Shaping a small helical binder for a DUF736 family protein

The site on this DUF736 family protein poses a problem of mixed chemistry. Its strands present aromatic rings right beside lysines, and the surrounding loops carry charges of both signs. A binder has to cover the greasy patches while giving water or a partner to the polar groups it approaches. Here an 88-residue helical minibinder is changed one mutation at a time, and each mutant is compared with the current lead, the best design up to that point. All structures are models, so read every effect on binding as a prediction, not a measurement.

Target sequence: MATIGTFTSTESGFTGSIRTLALNVKARIVRVETPSDKGPHFRIYAGSVELGAAWQKRSSESDRDYLSVKLDDPSFPAPIYATLAEVDGEEGLQLIWSRPNRD

Starting binder: GSPEEEREAFRYFIRLTGDPRIARDLLEVYRLARRILRRKKKVSIKELASDLAMLEDDPEMGIFLLRIGFGISDRQARELARRFERLQ

Backbone model:
Amino acid sequence: MATIGTFTSTESGFTGSIRTLALNVKARIVRVETPSDKGPHFRIYAGSVELGAAWQKRSSESDRDYLSVKLDDPSFPAPIYATLAEVDGEEGLQLIWSRPNRD
Amino acid sequence: GSPEEEREAFRYFIRLTGDPRIARDLLEVYRLARRILRRKKKVSIKELASDLAMLEDDPEMGIFLLRIGFGISDRQARELARRFERLQ
């Protein structure tokens, strides 16, 4: 599990940065005005490049909303899945990645 | 798993997919998911149906949502996705 980005709320969604060994970009997470029933609820941009999308979800444990995030670009070997949530003791929202377990 | 719960889930699947055949296949997968989750005290029918319906459009996203939202293991979530794929 790793924090790969930090974001703050804006009127239209969120703004922040994403940093991994391969990715170092400023990003905007922009609300979709009339999303379809399946979503996505947000789209994610780095400049003019659409980098991904997000779905708003609710945690039953904390009773708080979070975003499930998918980042996908032809330069990636595979899509990146992460969650955007508040973390106790941290300002703003953290973009948190974890490697899927292999059985 | 009650008949009333399954009818509600089916209505969500119809709304989400627009196709009764796909909705029936997703209901089968829902039943398997509820068996995996049988010891959970509260399971949102709407959230589970929404995450399972994602298996139609983006199986890897559906798997991620099931893992994060319901604590289903990666192996179990992939089993649900494979079951849906085989029903199609």

In the starting model, the binder's fourth helix lies across the target's strands, where Met61 and Phe64 both meet target Ser68 and Tyr81. Acidic residues in and just after the third helix pair with target Lys38, Lys57 and Lys70, while the first helix reaches the loop holding target Asp37. Every mutation below is in the binder.

Would Phe70Tyr be a gain or a loss for binding to the target? A large predicted gain, and this mutant becomes the current lead. Position 70 is in the fourth helix, and neither ring keeps a steady contact with the target, so contacts do not explain the result. Tyrosine adds only a hydroxyl, which may suit a partly exposed position or help settle the binder's own structure.

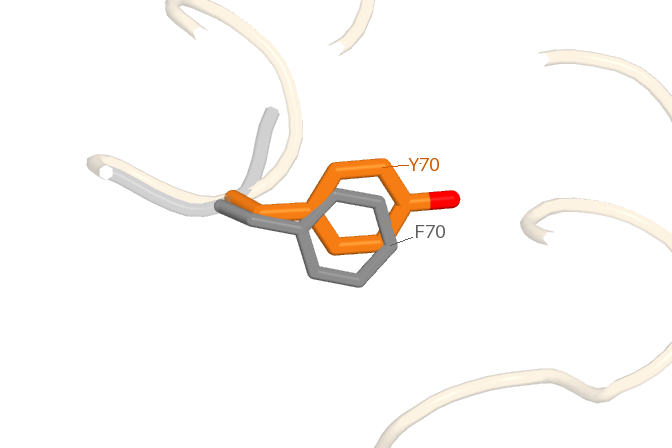
Phe70Tyr, with the old side chain in gray and the new one in orange; target residues are blue in the close-ups, but none is near enough to appear here. Throughout, dashed lines are the polar contacts of just the one model drawn; the description keeps to bonds found in a majority of the models.

What is your call on Ile68His: keep, cut, or indifferent? Cut; predicted binding worsens. Ile68, in the fourth helix, rests against target Tyr66, whereas histidine only grazes Tyr66, Thr83 and Ser98. A branched hydrocarbon probably fits against that aromatic ring better than a flat, polar imidazole that needs hydrogen-bond partners.

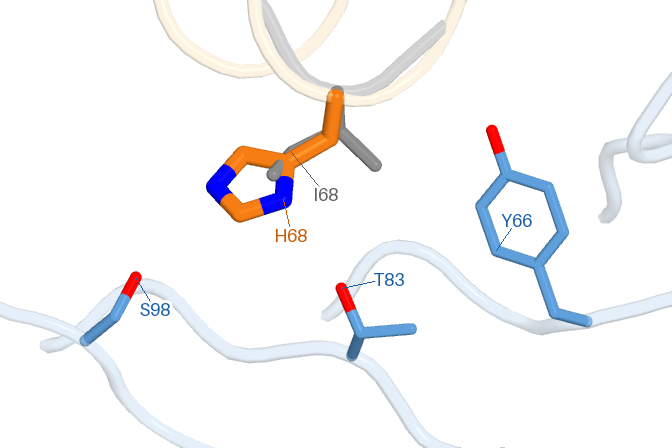
Ile68His with target Tyr66, Thr83 and Ser98.

Does Glu60Ser hurt or help binding to the target? It hurts, in the model. Glu60 sits near the start of the fourth helix and leans on target Tyr81, and serine does the same. The shorter side chain gives up a charge and some surface, but with the same partner before and after, the contacts offer no clear cause.

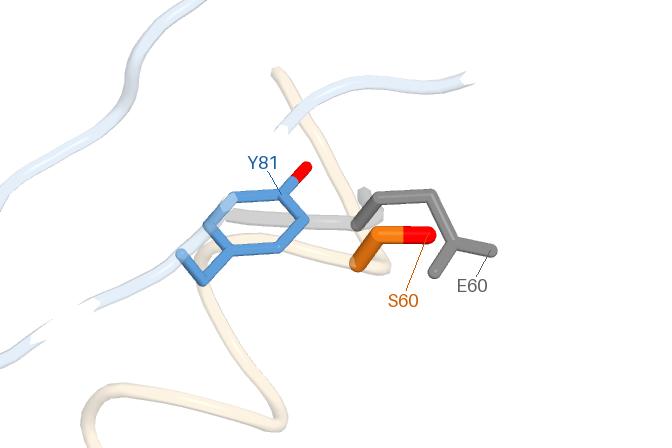
Glu60Ser with target Tyr81.

Is the Glu47Gln mutant a stronger binder? Yes, it is predicted to be stronger, and it takes over as the current lead, carrying Tyr70 along. Glu47, in the third helix, formed a salt bridge with target Lys57 in the starting model, but with Tyr70 present it only brushes target Arg58. Glutamine lies against Lys57 and hydrogen-bonds to the backbone of Arg58. Its amide can donate a hydrogen bond, which a carboxylate cannot, and that may be why it suits this stretch of strand.

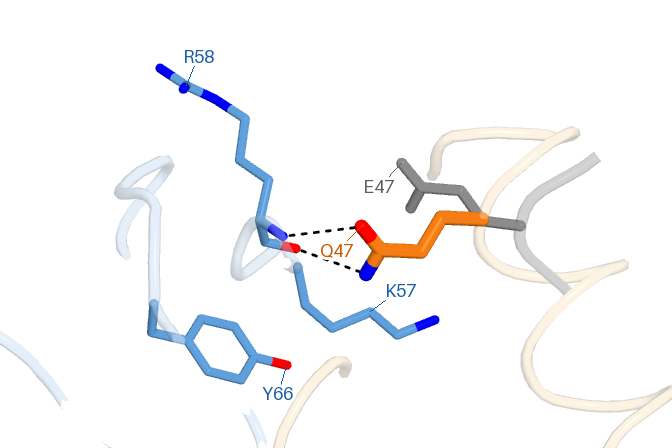
Glu47Gln with target Lys57, Arg58 and Tyr66.

With Gln47 in place, would the reversal Tyr70Phe be a gain or a loss? A large predicted loss. Tyr70 now makes glancing contact with target Ser60 and Glu61. With phenylalanine the model finds no reliable way to place the binder, so its contacts cannot be interpreted. The hydroxyl is thus favored with either residue at position 47, although such light contact hardly accounts for the size of the effect.

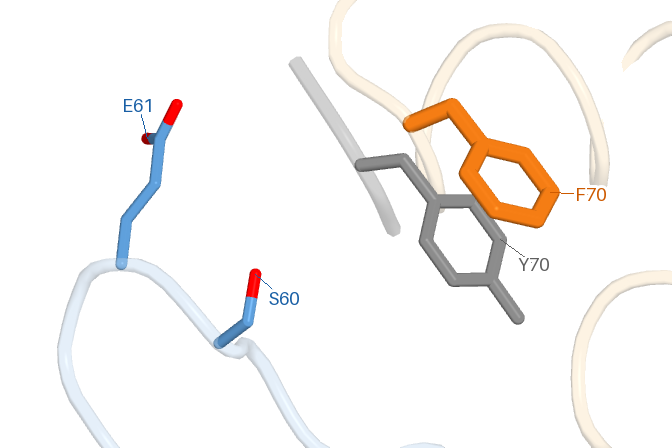
Tyr70Phe with target Ser60 and Glu61.

Keep, cut, or indifferent: where does Leu65His belong? Indifferent; computed binding is flat, and leucine stays. Leu65, in the fourth helix, lies against target Lys57. Histidine preserves that contact and adds a hydrogen bond to target Ser68, while binder Phe64 loses touch with the same serine. The changes may offset each other, and the position evidently tolerates a polar side chain.

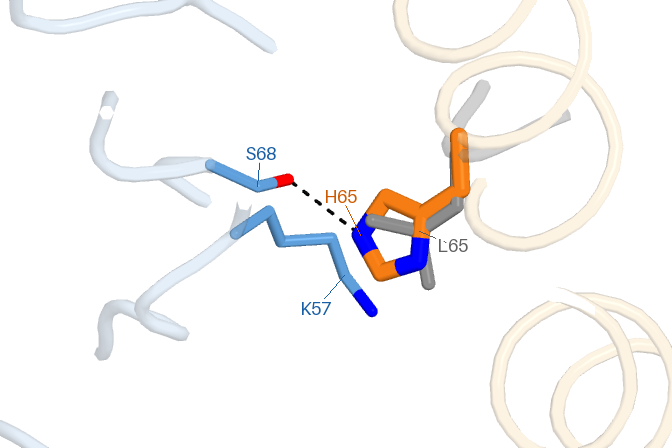
Leu65His with target Lys57 and Ser68.

Can you say whether Leu65Ser hurts or helps? It hurts predicted binding badly. Serine also hydrogen-bonds to target Ser68, but it no longer reaches Lys57. The interface rearranges: binder Ser50 hydrogen-bonds to target Lys57, and binder Phe64 and Ile68 meet target Thr83, while the first helix loses the hold of Arg15 on target Asp37 and of Leu16 on Asp37 and Lys38. The comparison with histidine suggests that a bond to Ser68 is not enough unless position 65 also engages Lys57.

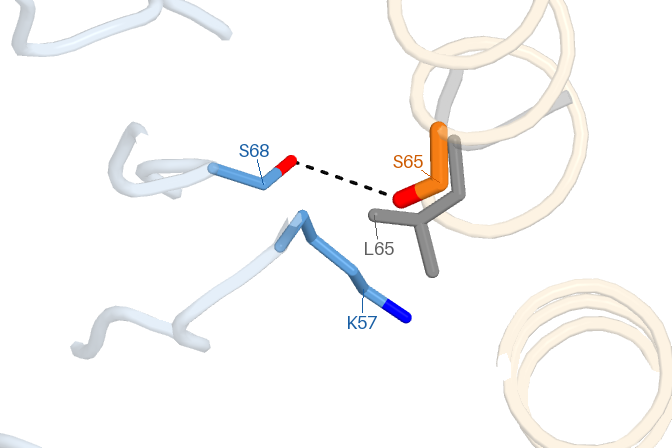
Leu65Ser with target Lys57 and Ser68.

Does Glu60Gly make a stronger binder? Yes, the model favors it, and Gly60 joins Tyr70 and Gln47 in the current lead. Glycine gives up nearly all of glutamate's contact with target Tyr81. However, the backbone of neighboring binder Met61 now hydrogen-bonds to Tyr81, and binder Ile68 reaches target Thr83. Removing the side chain altogether may let the helix settle closer to the target. Since serine fared worse than glutamate, smaller is not simply better: serine may still be in the way while offering less in return.

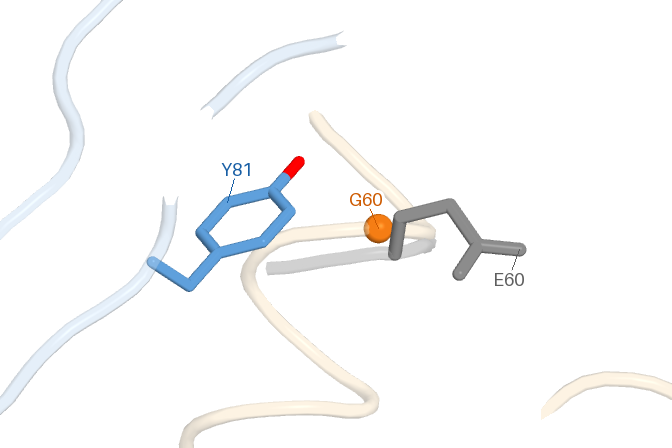
Glu60Gly with target Tyr81.

Would Phe64Val be a gain or a loss for binding? A loss, and the predicted drop is large. From the middle of the fourth helix, Phe64 spreads over target Ser68, Tyr81 and Ala82, while valine reaches only Tyr81. The backbone hydrogen bond from binder Met61 to Tyr81 disappears too, as does the contact between binder Ile68 and target Thr83. Valine is hydrophobic, but it is probably too small to fill this space and keep the helix seated.

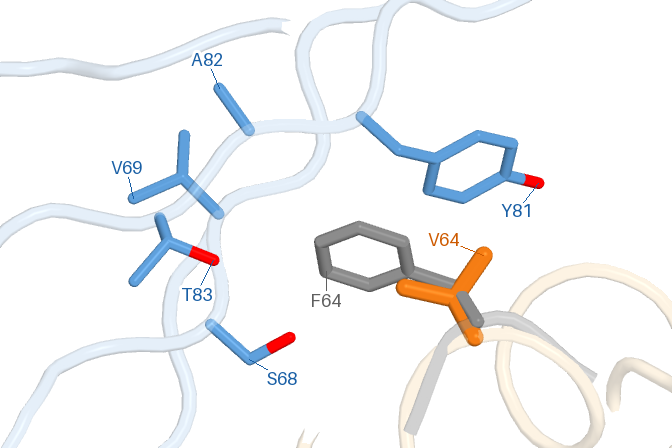
Phe64Val with target Ser68, Val69, Tyr81, Ala82 and Thr83.

What about Asp74Glu: keep, cut, or indifferent? Indifferent; modeled binding hardly moves, so aspartate remains. Asp74, in the fifth helix, touches target Asn101 near the end of the target chain. The longer glutamate rests on target Pro100, and its backbone hydrogen-bonds to that of Asn101, but binder Met61 loses its backbone bond to target Tyr81. This looks like an even exchange.

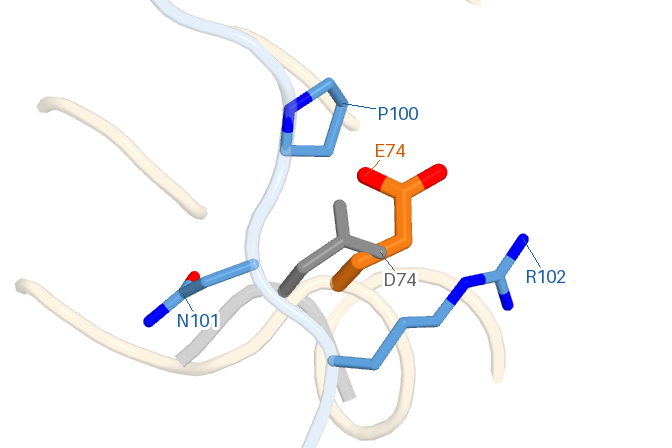
Asp74Glu with target Pro100, Asn101 and Arg102.

Does Leu16Arg hurt or help the binder's grip on the target? Neither, by prediction, and leucine is retained. Both side chains lie against target Asp37 and Lys38 from the first helix, and arginine forms no salt bridge with the aspartate. Elsewhere, binder Glu56 loses its salt bridge with target Lys38, and binder Arg75 leaves target Asp103. Arginine's long stem can plausibly stand in for leucine, while its charge has little to gain beside a loop bearing both an acid and a base.

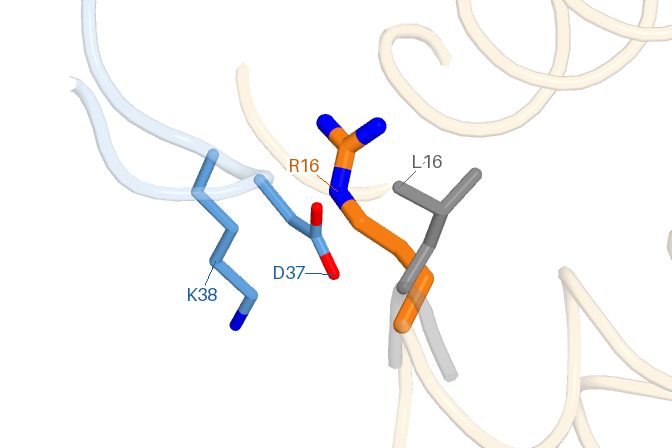
Leu16Arg with target Asp37 and Lys38.

Is the Leu65Asp mutant a stronger binder? Yes, stronger in the model, and Asp65 is added to the current lead. Where leucine merely lay against target Lys57, aspartate forms a salt bridge with it and also hydrogen-bonds to target Ser68. Binder Lys42 gains contact with target Asp63, while binder Phe64 slips off Ser68. Histidine and serine, tried on an earlier lead, also bonded to Ser68 without any benefit overall, so the likely advantage is the charge pairing with Lys57.

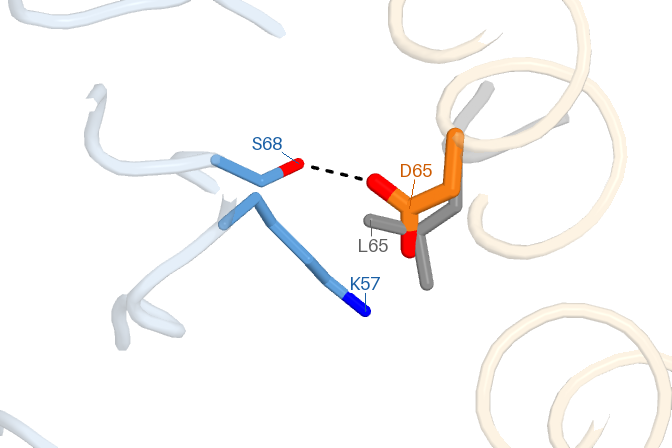
Leu65Asp with target Lys57 and Ser68.

Is Lys40His a gain or a loss for binding? Neither one, as computed, so lysine stays. From a binder loop, Lys40 lies against target Glu61 and forms a salt bridge with it. Histidine substitutes a hydrogen bond to the same glutamate, and binder Tyr70 comes to rest on target Ser60. Either kind of polar partner seems to serve Glu61.

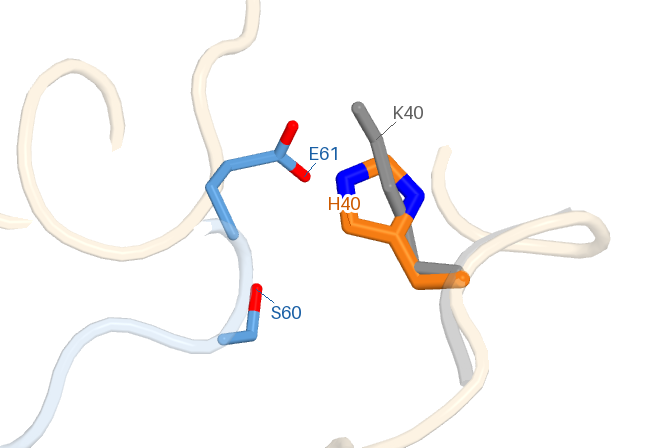
Lys40His with target Ser60 and Glu61.

How would you call Asp74Leu: keep, cut, or indifferent? Indifferent; predicted binding is level, and the current lead is unchanged. Leucine keeps aspartate's contact with target Asn101, and its backbone hydrogen-bonds to target Asp103. Binder Arg67 also bonds to the backbone of target Arg102, and binder Arg78 to Asn101. These extra bonds bring no clear benefit, perhaps because the target's tail is flexible. Aspartate, glutamate and leucine all do about equally well here.

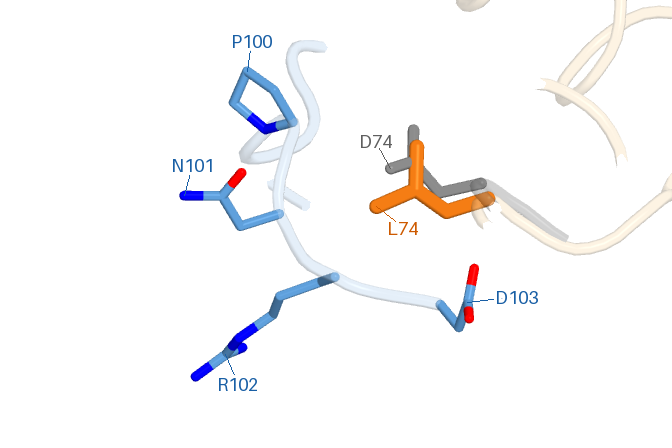
Asp74Leu with target Pro100, Asn101, Arg102 and Asp103.

Will Asp58Ala hurt or help binding to the target? It hurts, by a wide predicted margin. Asp58, in the loop before the fourth helix, forms a salt bridge with target Lys70 and a hydrogen bond with target Tyr81. Alanine can make neither and has no lasting contact with the target. More distant pairings also go: binder Arg15 with target Asp37, binder Lys40 with target Glu61, and binder Lys42 with target Asp63. The spread of these losses suggests that the carboxylate helps position the whole binder.

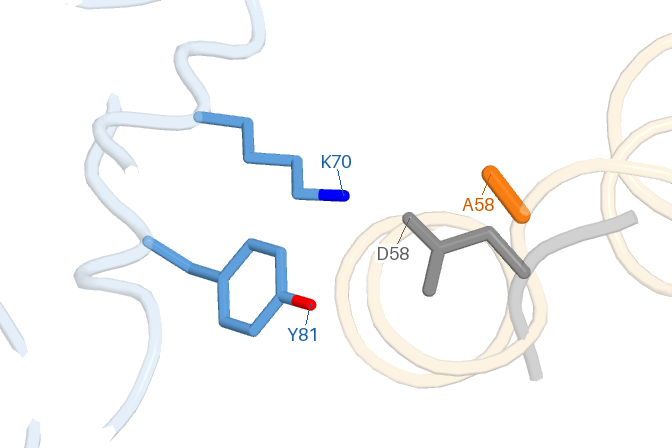
Asp58Ala with target Lys70 and Tyr81.

Does the Arg75Asn mutant bind more strongly? No, it is expected to bind about as well, and arginine is kept. Arg75, in the fifth helix, rests against target Asp103, the final residue of the chain, which the shorter asparagine scarcely reaches. Despite the opposite charges, the original contact is not a salt bridge, and it appears to contribute little.

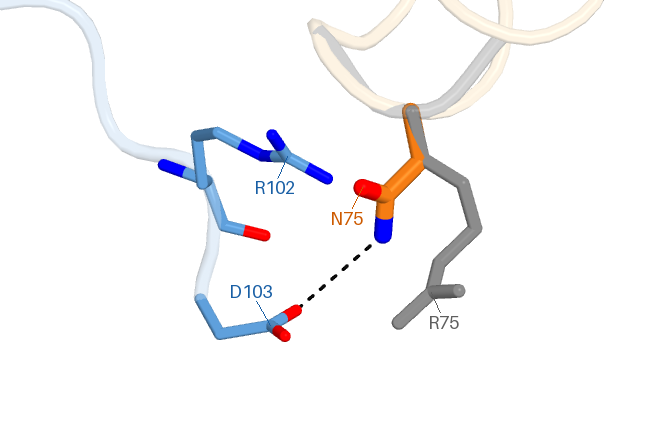
Arg75Asn with target Arg102 and Asp103.

The best design overall carries Glu47Gln, Glu60Gly, Leu65Asp and Phe70Tyr. It is predicted to bind far better than the starting binder, and its interface is modeled with confidence.

Final binder: GSPEEEREAFRYFIRLTGDPRIARDLLEVYRLARRILRRKKKVSIKQLASDLAMLEDDPGMGIFDLRIGYGISDRQARELARRFERLQ

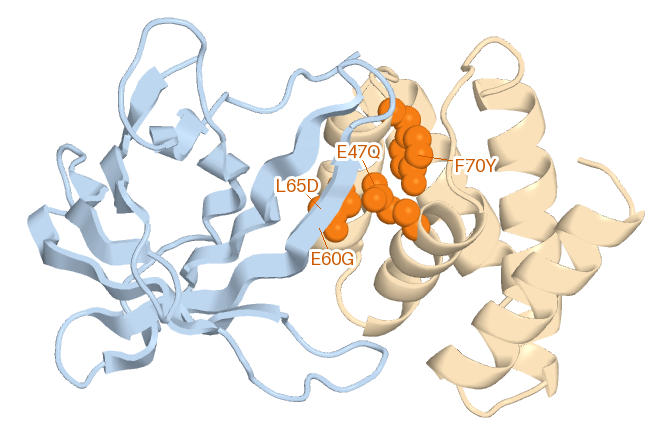
The whole final complex, with the target in pale blue, the binder in pale orange and the side chains that differ from the start as orange spheres.

For this target, the predictions favor a hydrophobic center surrounded by well-placed polar groups. The center wants a large ring at binder position 64, over target Tyr81, Ala82 and Thr83, and a nonpolar side chain such as isoleucine at 68, against target Tyr66. Binder Met54 and Met61 cover target Trp55, though neither was varied. Around this patch, the models prefer aspartate at 58 for target Lys70 and Tyr81, aspartate at 65 for target Lys57 and Ser68, and glutamine at 47 for the backbone of target Arg58. They also favor glycine at 60, next to target Tyr81, and strongly favor tyrosine at 70, for reasons the contacts leave unclear.

The predictions argue most strongly against shrinking binder Phe64 to valine, removing the acid at 58, placing serine at 65 or dropping the hydroxyl at 70. Serine at 60 and histidine at 68 are also best avoided. Binder positions 16, 40, 74 and 75, which face the target's loops and tail, accept the replacements tried with little predicted change.